The target was an OB domain-containing protein: MEHARPRFIRDMREGEKVSVVGLVVSKSETGYVILDDGTGQATVLVPSDDVLRSIRPGEPIRVIGSVIGEGEIRSYLVQPMKGLDMELYREYMKLREKLKREKDDNQT

The starting nanobody, numbered sequentially along its chain: EVQLVESGGGLVQTGDSLRLSCAASGSISNFYIMAWFRQAPGKQRELVARVIIDGTTYYADFAKVRFTISRDTAKQTVYLQMSSLRPEDTAVYYCAVPYRPREYWGQGTQVTVSS

The two are predicted to dock like this:
Amino acid sequence: MEHARPRFIRDMREGEKVSVVGLVVSKSETGYVILDDGTGQATVLVPSDDVLRSIRPGEPIRVIGSVIGEGEIRSYLVQPMKGLDMELYREYMKLREKLKREKDDNQT
Amino acid sequence: EVQLVESGGGLVQTGDSLRLSCAASGSISNFYIMAWFRQAPGKQRELVARVIIDGTTYYADFAKVRFTISRDTAKQTVYLQMSSLRPEDTAVYYCAVPYRPREYWGQGTQVTVSS
Repeated sequence: MEHARPRFIRDMREGEKVSVVGLVVSKSETGYVILDDGTGQATVLVPSDDVLRSIRPGEPIRVIGSVIGEGEIRSYLVQPMKGLDMELYREYMKLREKLKREKDDNQT
Repeated sequence: EVQLVESGGGLVQTGDSLRLSCAASGSISNFYIMAWFRQAPGKQRELVARVIIDGTTYYADFAKVRFTISRDTAKQTVYLQMSSLRPEDTAVYYCAVPYRPREYWGQGTQVTVSS
């Protein structure tokens, strides 16, 4: 079973299944949104029109998908993150990564 | 630069079928999504269908039964098979591909369905 890995946009790698949280900068008629998490921007492909219509610029969303190219994600799931403070989320993610490094170092 | 060229439109009667084609050419290859849109006179442009590179398809509600989108990735071509055409299907049909920061659109092909 493949699990989506929480990632900052700058850290995602082609071929990974990722979970990314960011603000919607814009969306296109043809099937993508631009997502910004403060570390970079990703092009998120949203082929389902029902899902695309539900996305609003300026709101935070979580995207679960596959990284298909540099800065590109093919989405499988889009979840609204209503009320999320992106600055606090970024601080949480930085702390989470620091604690994972300290845990890995202590288990060597 | 990407160019999209649609073909296959025309004047047909209610109940007829048509197959639209759109060939993509230029410096970019292997689009992840290719799509068909349509615009009837006096109306907003609307999605007909999208197909992604693995062949998975997505349809607008009006298209789910009567229309089939497909692609030939080797030829960089997307197709729209339209069946049981009705006068309300009369529109200019556009091929489109998403690309940041711009979207690429073809010139459109007219489909006219008479009673």

All structures and changes in binding described here were computed, not measured.

The first design combined R50Y, Y58R and P101K. In the binder's CDR2, Arg50 had formed a salt bridge with target Asp49 and hydrogen bonds to the backbone of Glu29, Thr30 and Pro47. Binder Tyr58 had rested on target Pro47 and Ser48 and hydrogen-bonded to Arg74, while Pro101 in CDR3 had grazed target Tyr32. Against the starting baseline, the predicted outcome was a large loss. No reliable complex emerged. Losing arginine's charge and hydrogen bonds was a plausible cause, but the replacements could not be separated.

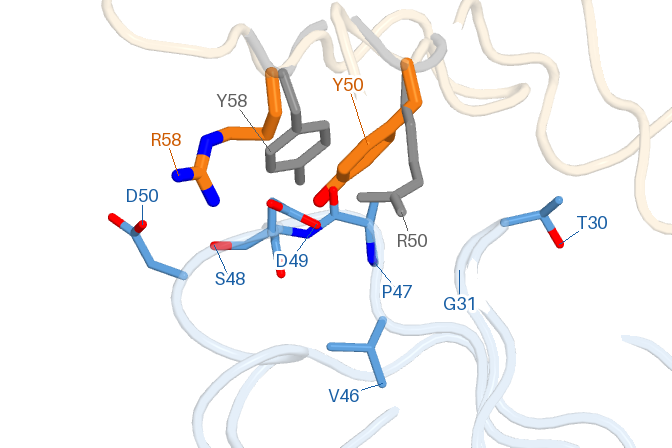
R50Y and Y58R overlaid on the earlier pose near target Pro47 and Asp49, with old side chains gray, new ones orange and target residues blue. Throughout, dashed lines are the polar contacts of just the one model drawn; the text counts only contacts that most of the models share.

Y58I alone removed the binder ring that lay against target Pro47 and Ser48. All told, this variant was predicted to bind much more weakly. Its placement was uncertain, suggesting that a branched aliphatic group could not replace a flat ring against proline.

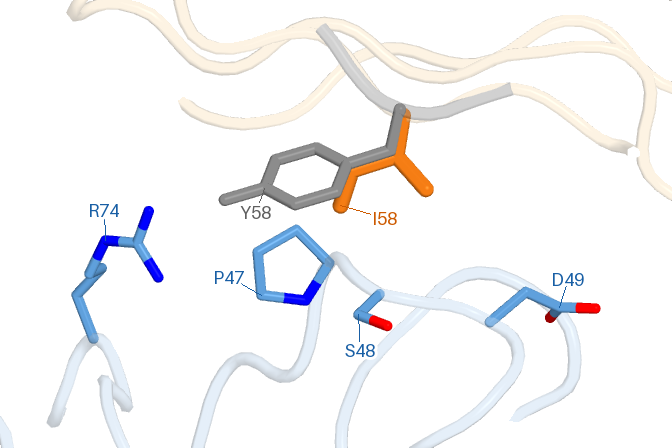
Y58I overlaid on the earlier pose, with target Pro47, Ser48 and Arg74.

Y58K gave the same binder position, near target Pro47 and Arg74, a flexible, positive side chain. Predicted binding was far weaker. With no dependable pose to inspect, the missing ring was again the likeliest explanation.

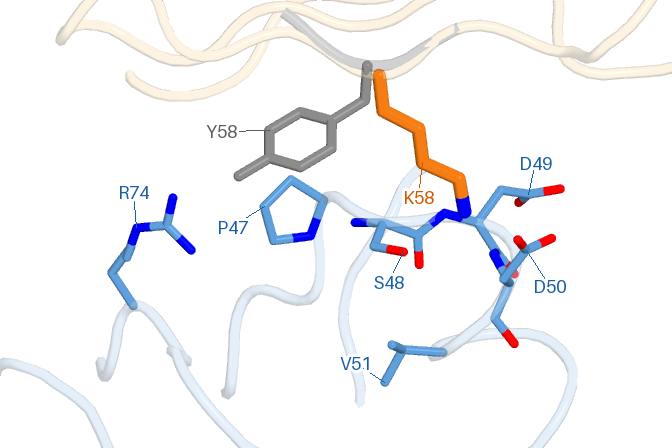
Y58K overlaid on the earlier pose, with target Pro47, Asp49 and Arg74.

The next design carried Y32V, V97D and R102Y. Binder Tyr32, in CDR1, had contacted target Leu45, Ile68 and Arg74. In CDR3, Val97 and Arg102 had only brushed target Thr30 and Tyr32, respectively. With these replacements, the modelled binder held the target far less firmly. No clear pose was found. Valine may have suited the hydrophobic patch poorly, though either CDR3 change could also have been responsible.

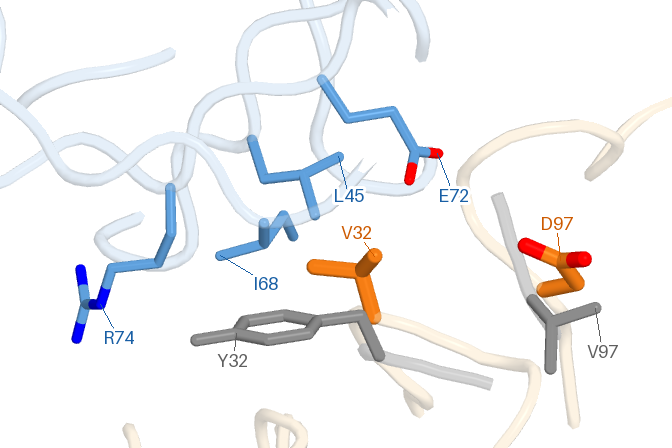
Y32V and V97D overlaid on the earlier pose, with target Leu45, Ile68 and Arg74.

Y32L, I52L and E103D came together. Binder Tyr32 had covered the target's Leu45 patch, and Ile52 in CDR2 had touched target Pro47. Glu103 in CDR3 had hydrogen-bonded to target Thr30 while sitting near the like charge of Glu29. This variant was predicted to be a stronger binder and became the baseline. Leu32 met target Thr43, Leu45 and Glu72, Leu52 reached Leu45, Pro47 and Arg74, and Asp103 hydrogen-bonded to Ser28 and Thr30. Binder Ile33 traded target Pro47 for Thr30, Gly31 and Tyr32. Closer packing and less repulsion from Glu29 may both have helped, but no replacement could be credited alone.

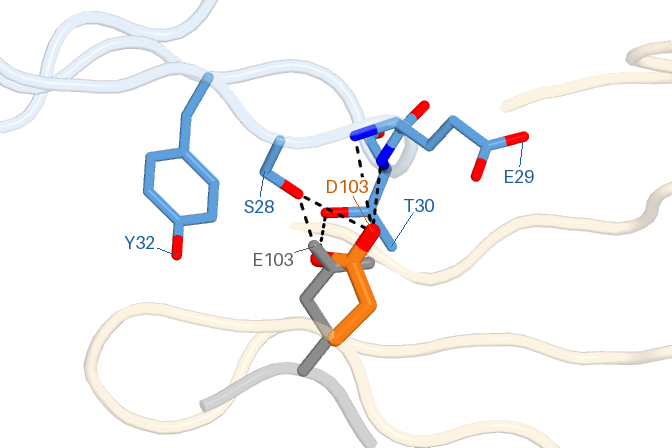
E103D beside target Ser28, Glu29 and Thr30.

D103N neutralized the binder carboxylate that hydrogen-bonded to target Ser28 and Thr30. When it entered the baseline, predicted binding was severely weakened. The complex could not be placed reliably. Since asparagine is nearly the size of aspartate, these hydroxyls probably needed a charged acceptor.

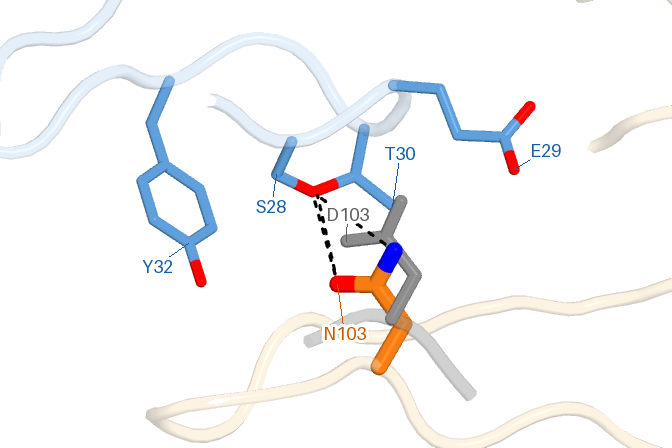
D103N beside target Ser28, Glu29 and Thr30.

I33Q altered the CDR1 residue nestled against target Thr30, Gly31, Tyr32 and Leu45. The computed outcome, relative to the baseline, was a heavy loss. No convincing pose remained, perhaps because a polar amide was costly to bury there.

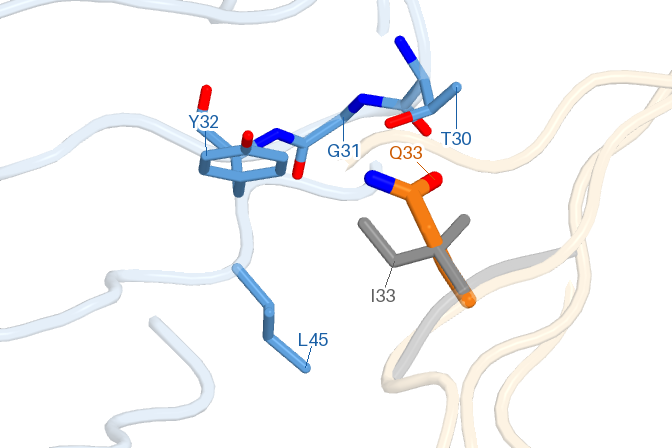
I33Q overlaid on the earlier pose, with target Thr30, Gly31, Tyr32 and Leu45.

R100E reversed a CDR3 charge that had only skimmed target Tyr32. All told, the variant was predicted to bind no differently, and it was not kept. Glu100 made glancing contact with target Tyr32 and Ile34, so the position was probably too peripheral for charge to matter.

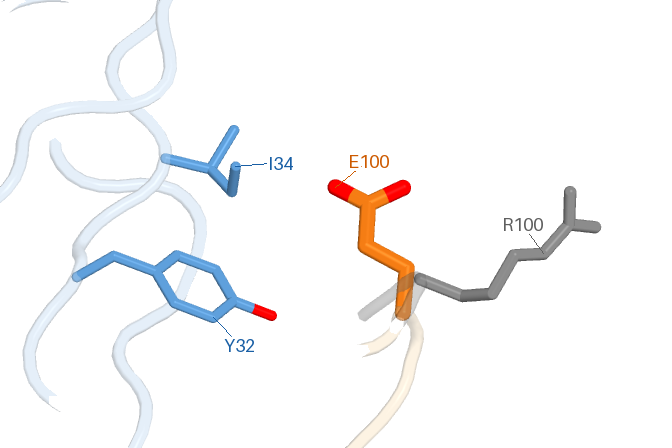
R100E near target Tyr32 and Ile34.

L52Y enlarged the binder residue touching target Leu45, Pro47 and Arg74. Predicted binding was about the same, and the baseline stood. Tyr52 retained target Leu45 and Arg74 and hydrogen-bonded to the Val46 backbone. However, target Pro47 lost its contacts with binder positions 52 and 58 and its hydrogen bond from Arg50, which may have cancelled the benefit.

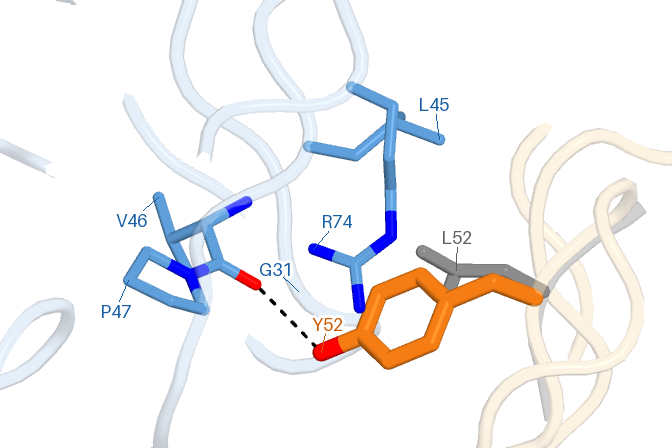
L52Y among target Leu45, Val46, Pro47 and Arg74.

D54N removed the charge from a CDR2 aspartate that formed a salt bridge with target Arg74. With it, the binder was expected to hold the target much less firmly. Asn54 scarcely reached the arginine, pointing to the charge pair as the important feature.

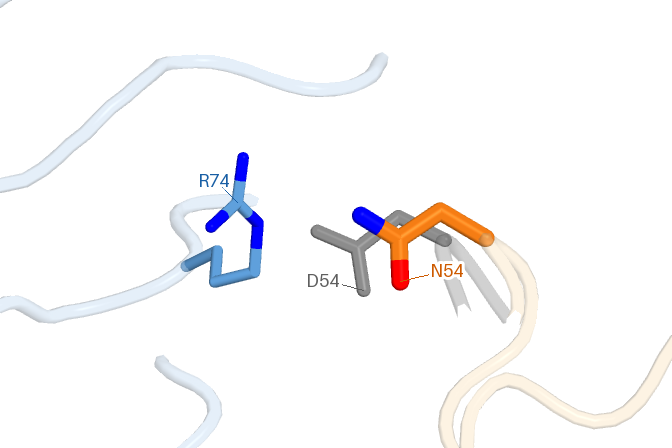
D54N beside target Arg74.

R50L, P101I and R102I were introduced together. Binder Arg50 had tied target Asp49 to the backbone around Thr30 and Pro47, Pro101 had lightly touched target Tyr32, and Arg102 had lacked a consistent partner. This variant was predicted to be a far weaker binder. It yielded no trustworthy pose. Leucine's side chain could supply none of Arg50's polar bonds, although the CDR3 replacements may have contributed.

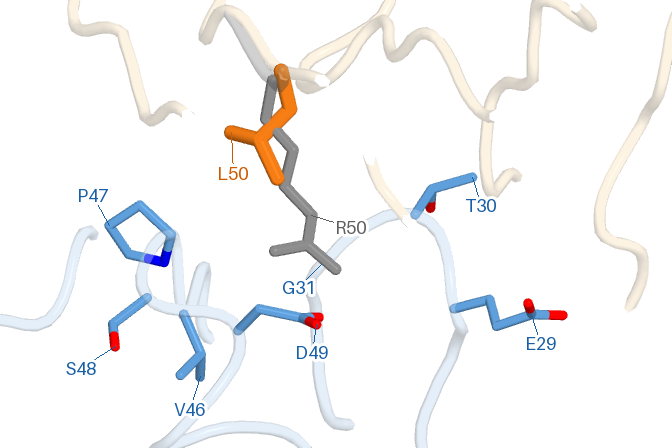
R50L overlaid on the earlier pose, with target Glu29, Thr30, Pro47 and Asp49.

Another design joined R50W, Y58F and P98I. Binder Arg50 had paired with target Asp49, Tyr58 had lain along target Pro47 to Asp49, and Pro98 in CDR3 had sat against target Thr30 and Tyr32. When these entered the baseline, modelled binding fell sharply. The pose was unresolved. Losing Arg50 was again suspect, so the design said little about whether Tyr58 needed its hydroxyl.

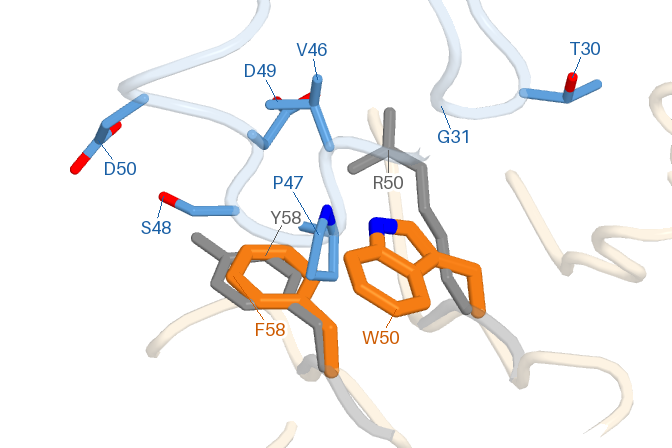
R50W and Y58F overlaid on the earlier pose, with target Thr30, Pro47 and Asp49.

L32Y restored the original binder residue where leucine had contacted target Thr43, Leu45 and Glu72. The predicted outcome was a wash, and Leu32 stayed. The tyrosine met target Leu45 and Ile68, and binder Tyr58 regained its hydrogen bond to target Arg74, while binder Ile33 lost contact with target Thr30 through Tyr32. The earlier gain therefore probably owed more to I52L, E103D or both.

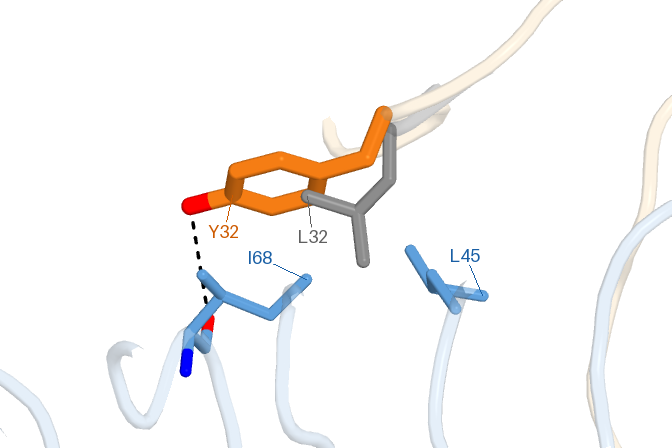
L32Y with target Leu45 and Ile68, the old binder superimposed on the new pose.

L32Y was then combined with D54A and D103G. Binder Leu32 had touched target Leu45, Asp54 had paired with Arg74, and Asp103 had bonded to Ser28 and Thr30. All told, the variant was predicted to bind far more weakly. No credible complex formed. Because L32Y alone had been neutral, removing the carboxylates was the likely cause.

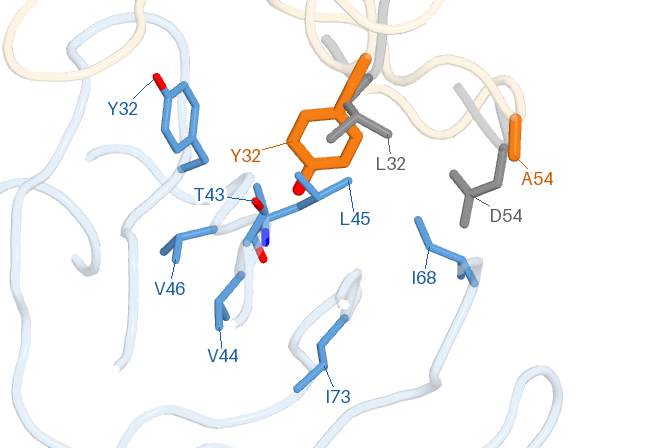
L32Y and D54A overlaid on the earlier pose, with target Thr43, Leu45 and Ile68.

T56Y, Y58H and V97Y followed. Binder Thr56 in CDR2 and Val97 had just grazed target Arg74 and Thr30, respectively, while Tyr58 had covered target Pro47 to Asp49. Computed binding was much weaker. Tyr56 nevertheless met target Pro47 and Arg74, and His58 touched Pro47 and Ser48, hydrogen-bonding to the proline's backbone. Tyr97 found no steady partner, and binder Ile33 slipped from target Thr30 and Tyr32. These mixed changes did not readily explain so large a loss.

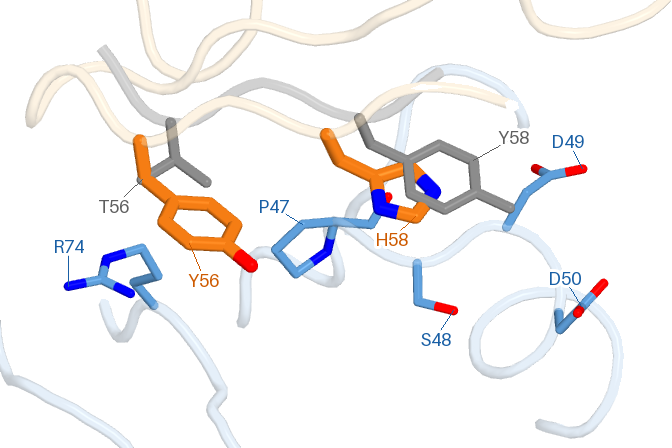
Y58H and T56Y near target Pro47, Ser48 and Arg74.

L32I exchanged the binder leucine at target Thr43, Leu45 and Glu72 for its isomer. With it, the binder was predicted to hold the target far less firmly. No dependable pose emerged. Tyrosine and leucine had both been accepted, whereas isoleucine, like the earlier valine, branches next to the backbone, which may have disturbed CDR1 or its fit.

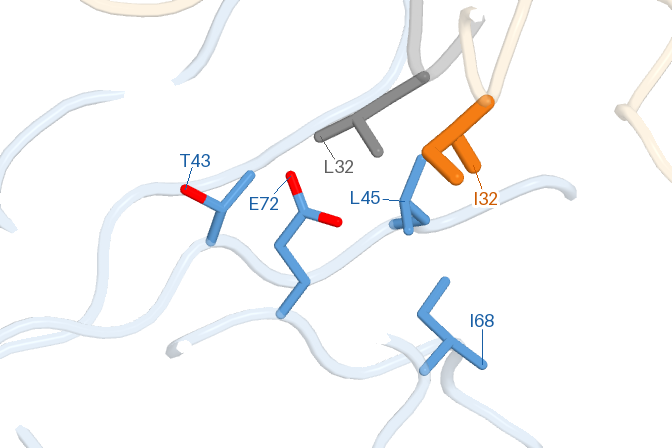
L32I near target Thr43, Leu45, Ile68 and Glu72.

D103T put a hydroxyl in place of the binder carboxylate at target Ser28 and Thr30. This variant was expected to be a much weaker binder. Its position was uncertain. As with asparagine, hydrogen bonding without a negative charge appeared insufficient.

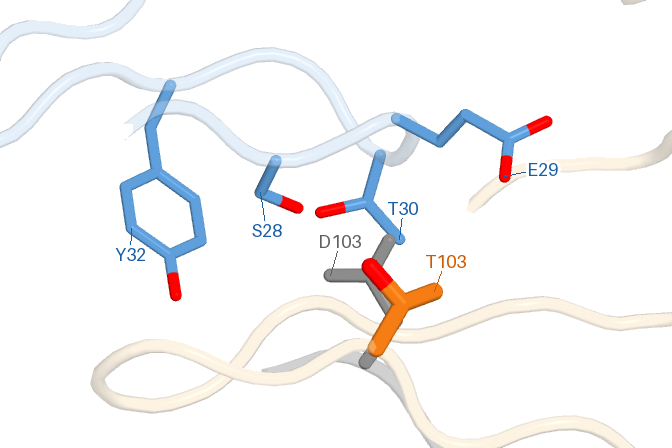
D103T overlaid on the earlier pose, with target Ser28, Glu29 and Thr30.

D54Y replaced the binder's salt-bridge partner for target Arg74 with an aromatic ring. When it was introduced, predicted binding was greatly weakened. No reliable pose resulted. Tyrosine can stack against arginine, but that apparently could not substitute for the charge.

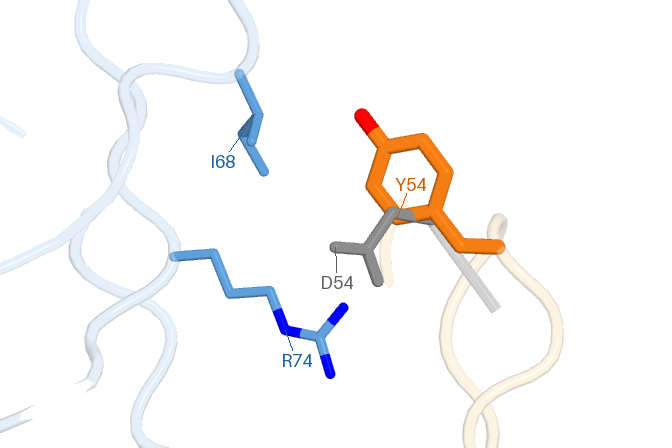
D54Y near target Ile68 and Arg74.

P101R changed the CDR3 proline that had only brushed target Tyr32. The predicted outcome was a gain, and this design became the baseline. Arg101 hydrogen-bonded through its backbone to target Tyr32, lay against Ile34 and formed a hydrogen bond with Gln41. Replacing proline supplied a backbone NH and a longer reach, which probably extended the interface. Lysine and isoleucine had appeared here only alongside the loss of Arg50, so their own effects remained unknown.

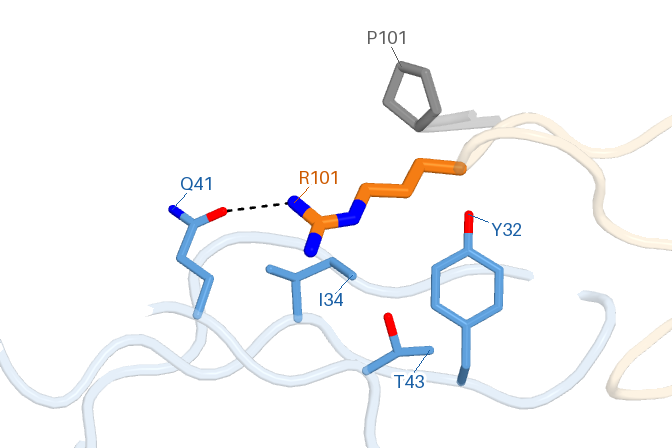
P101R with target Tyr32, Ile34, Gln41 and Thr43.

The best design carried Y32L, I52L, P101R and E103D, had a confidently modelled interface and was predicted to bind far better than the start: EVQLVESGGGLVQTGDSLRLSCAASGSISNFLIMAWFRQAPGKQRELVARVLIDGTTYYADFAKVRFTISRDTAKQTVYLQMSSLRPEDTAVYYCAVPYRRRDYWGQGTQVTVSS

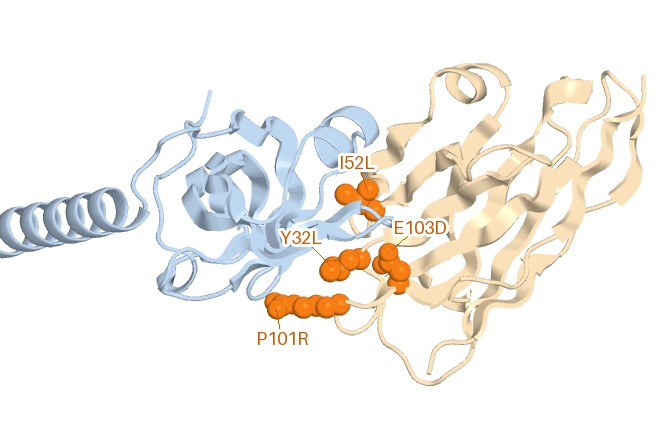
The final complex, with the target pale blue, the binder pale orange and side chains differing from the start as orange spheres.

The predictions favored negative charges at binder position 54, facing target Arg74, and position 103, beside target Thr30. Even asparagine was a poor substitute at either. They also favored keeping Arg50 against target Asp49 and the neighboring backbone, although it was never replaced alone. The binder's framework contacts, Arg45 and Trp105 with target Glu29 and Leu47 with target Asp49, went untested.

Around target Leu45 and Pro47, the predictions favored hydrophobic binder residues: leucine or tyrosine at 32 and 52, isoleucine at 33 and tyrosine at 58. They disfavored beta branching at 32, a polar amide at 33 and loss of the ring at 58. At the edge, binder position 100 tolerated either charge, while arginine at 101 improved predicted binding, apparently by reaching target Tyr32, Ile34 and Gln41.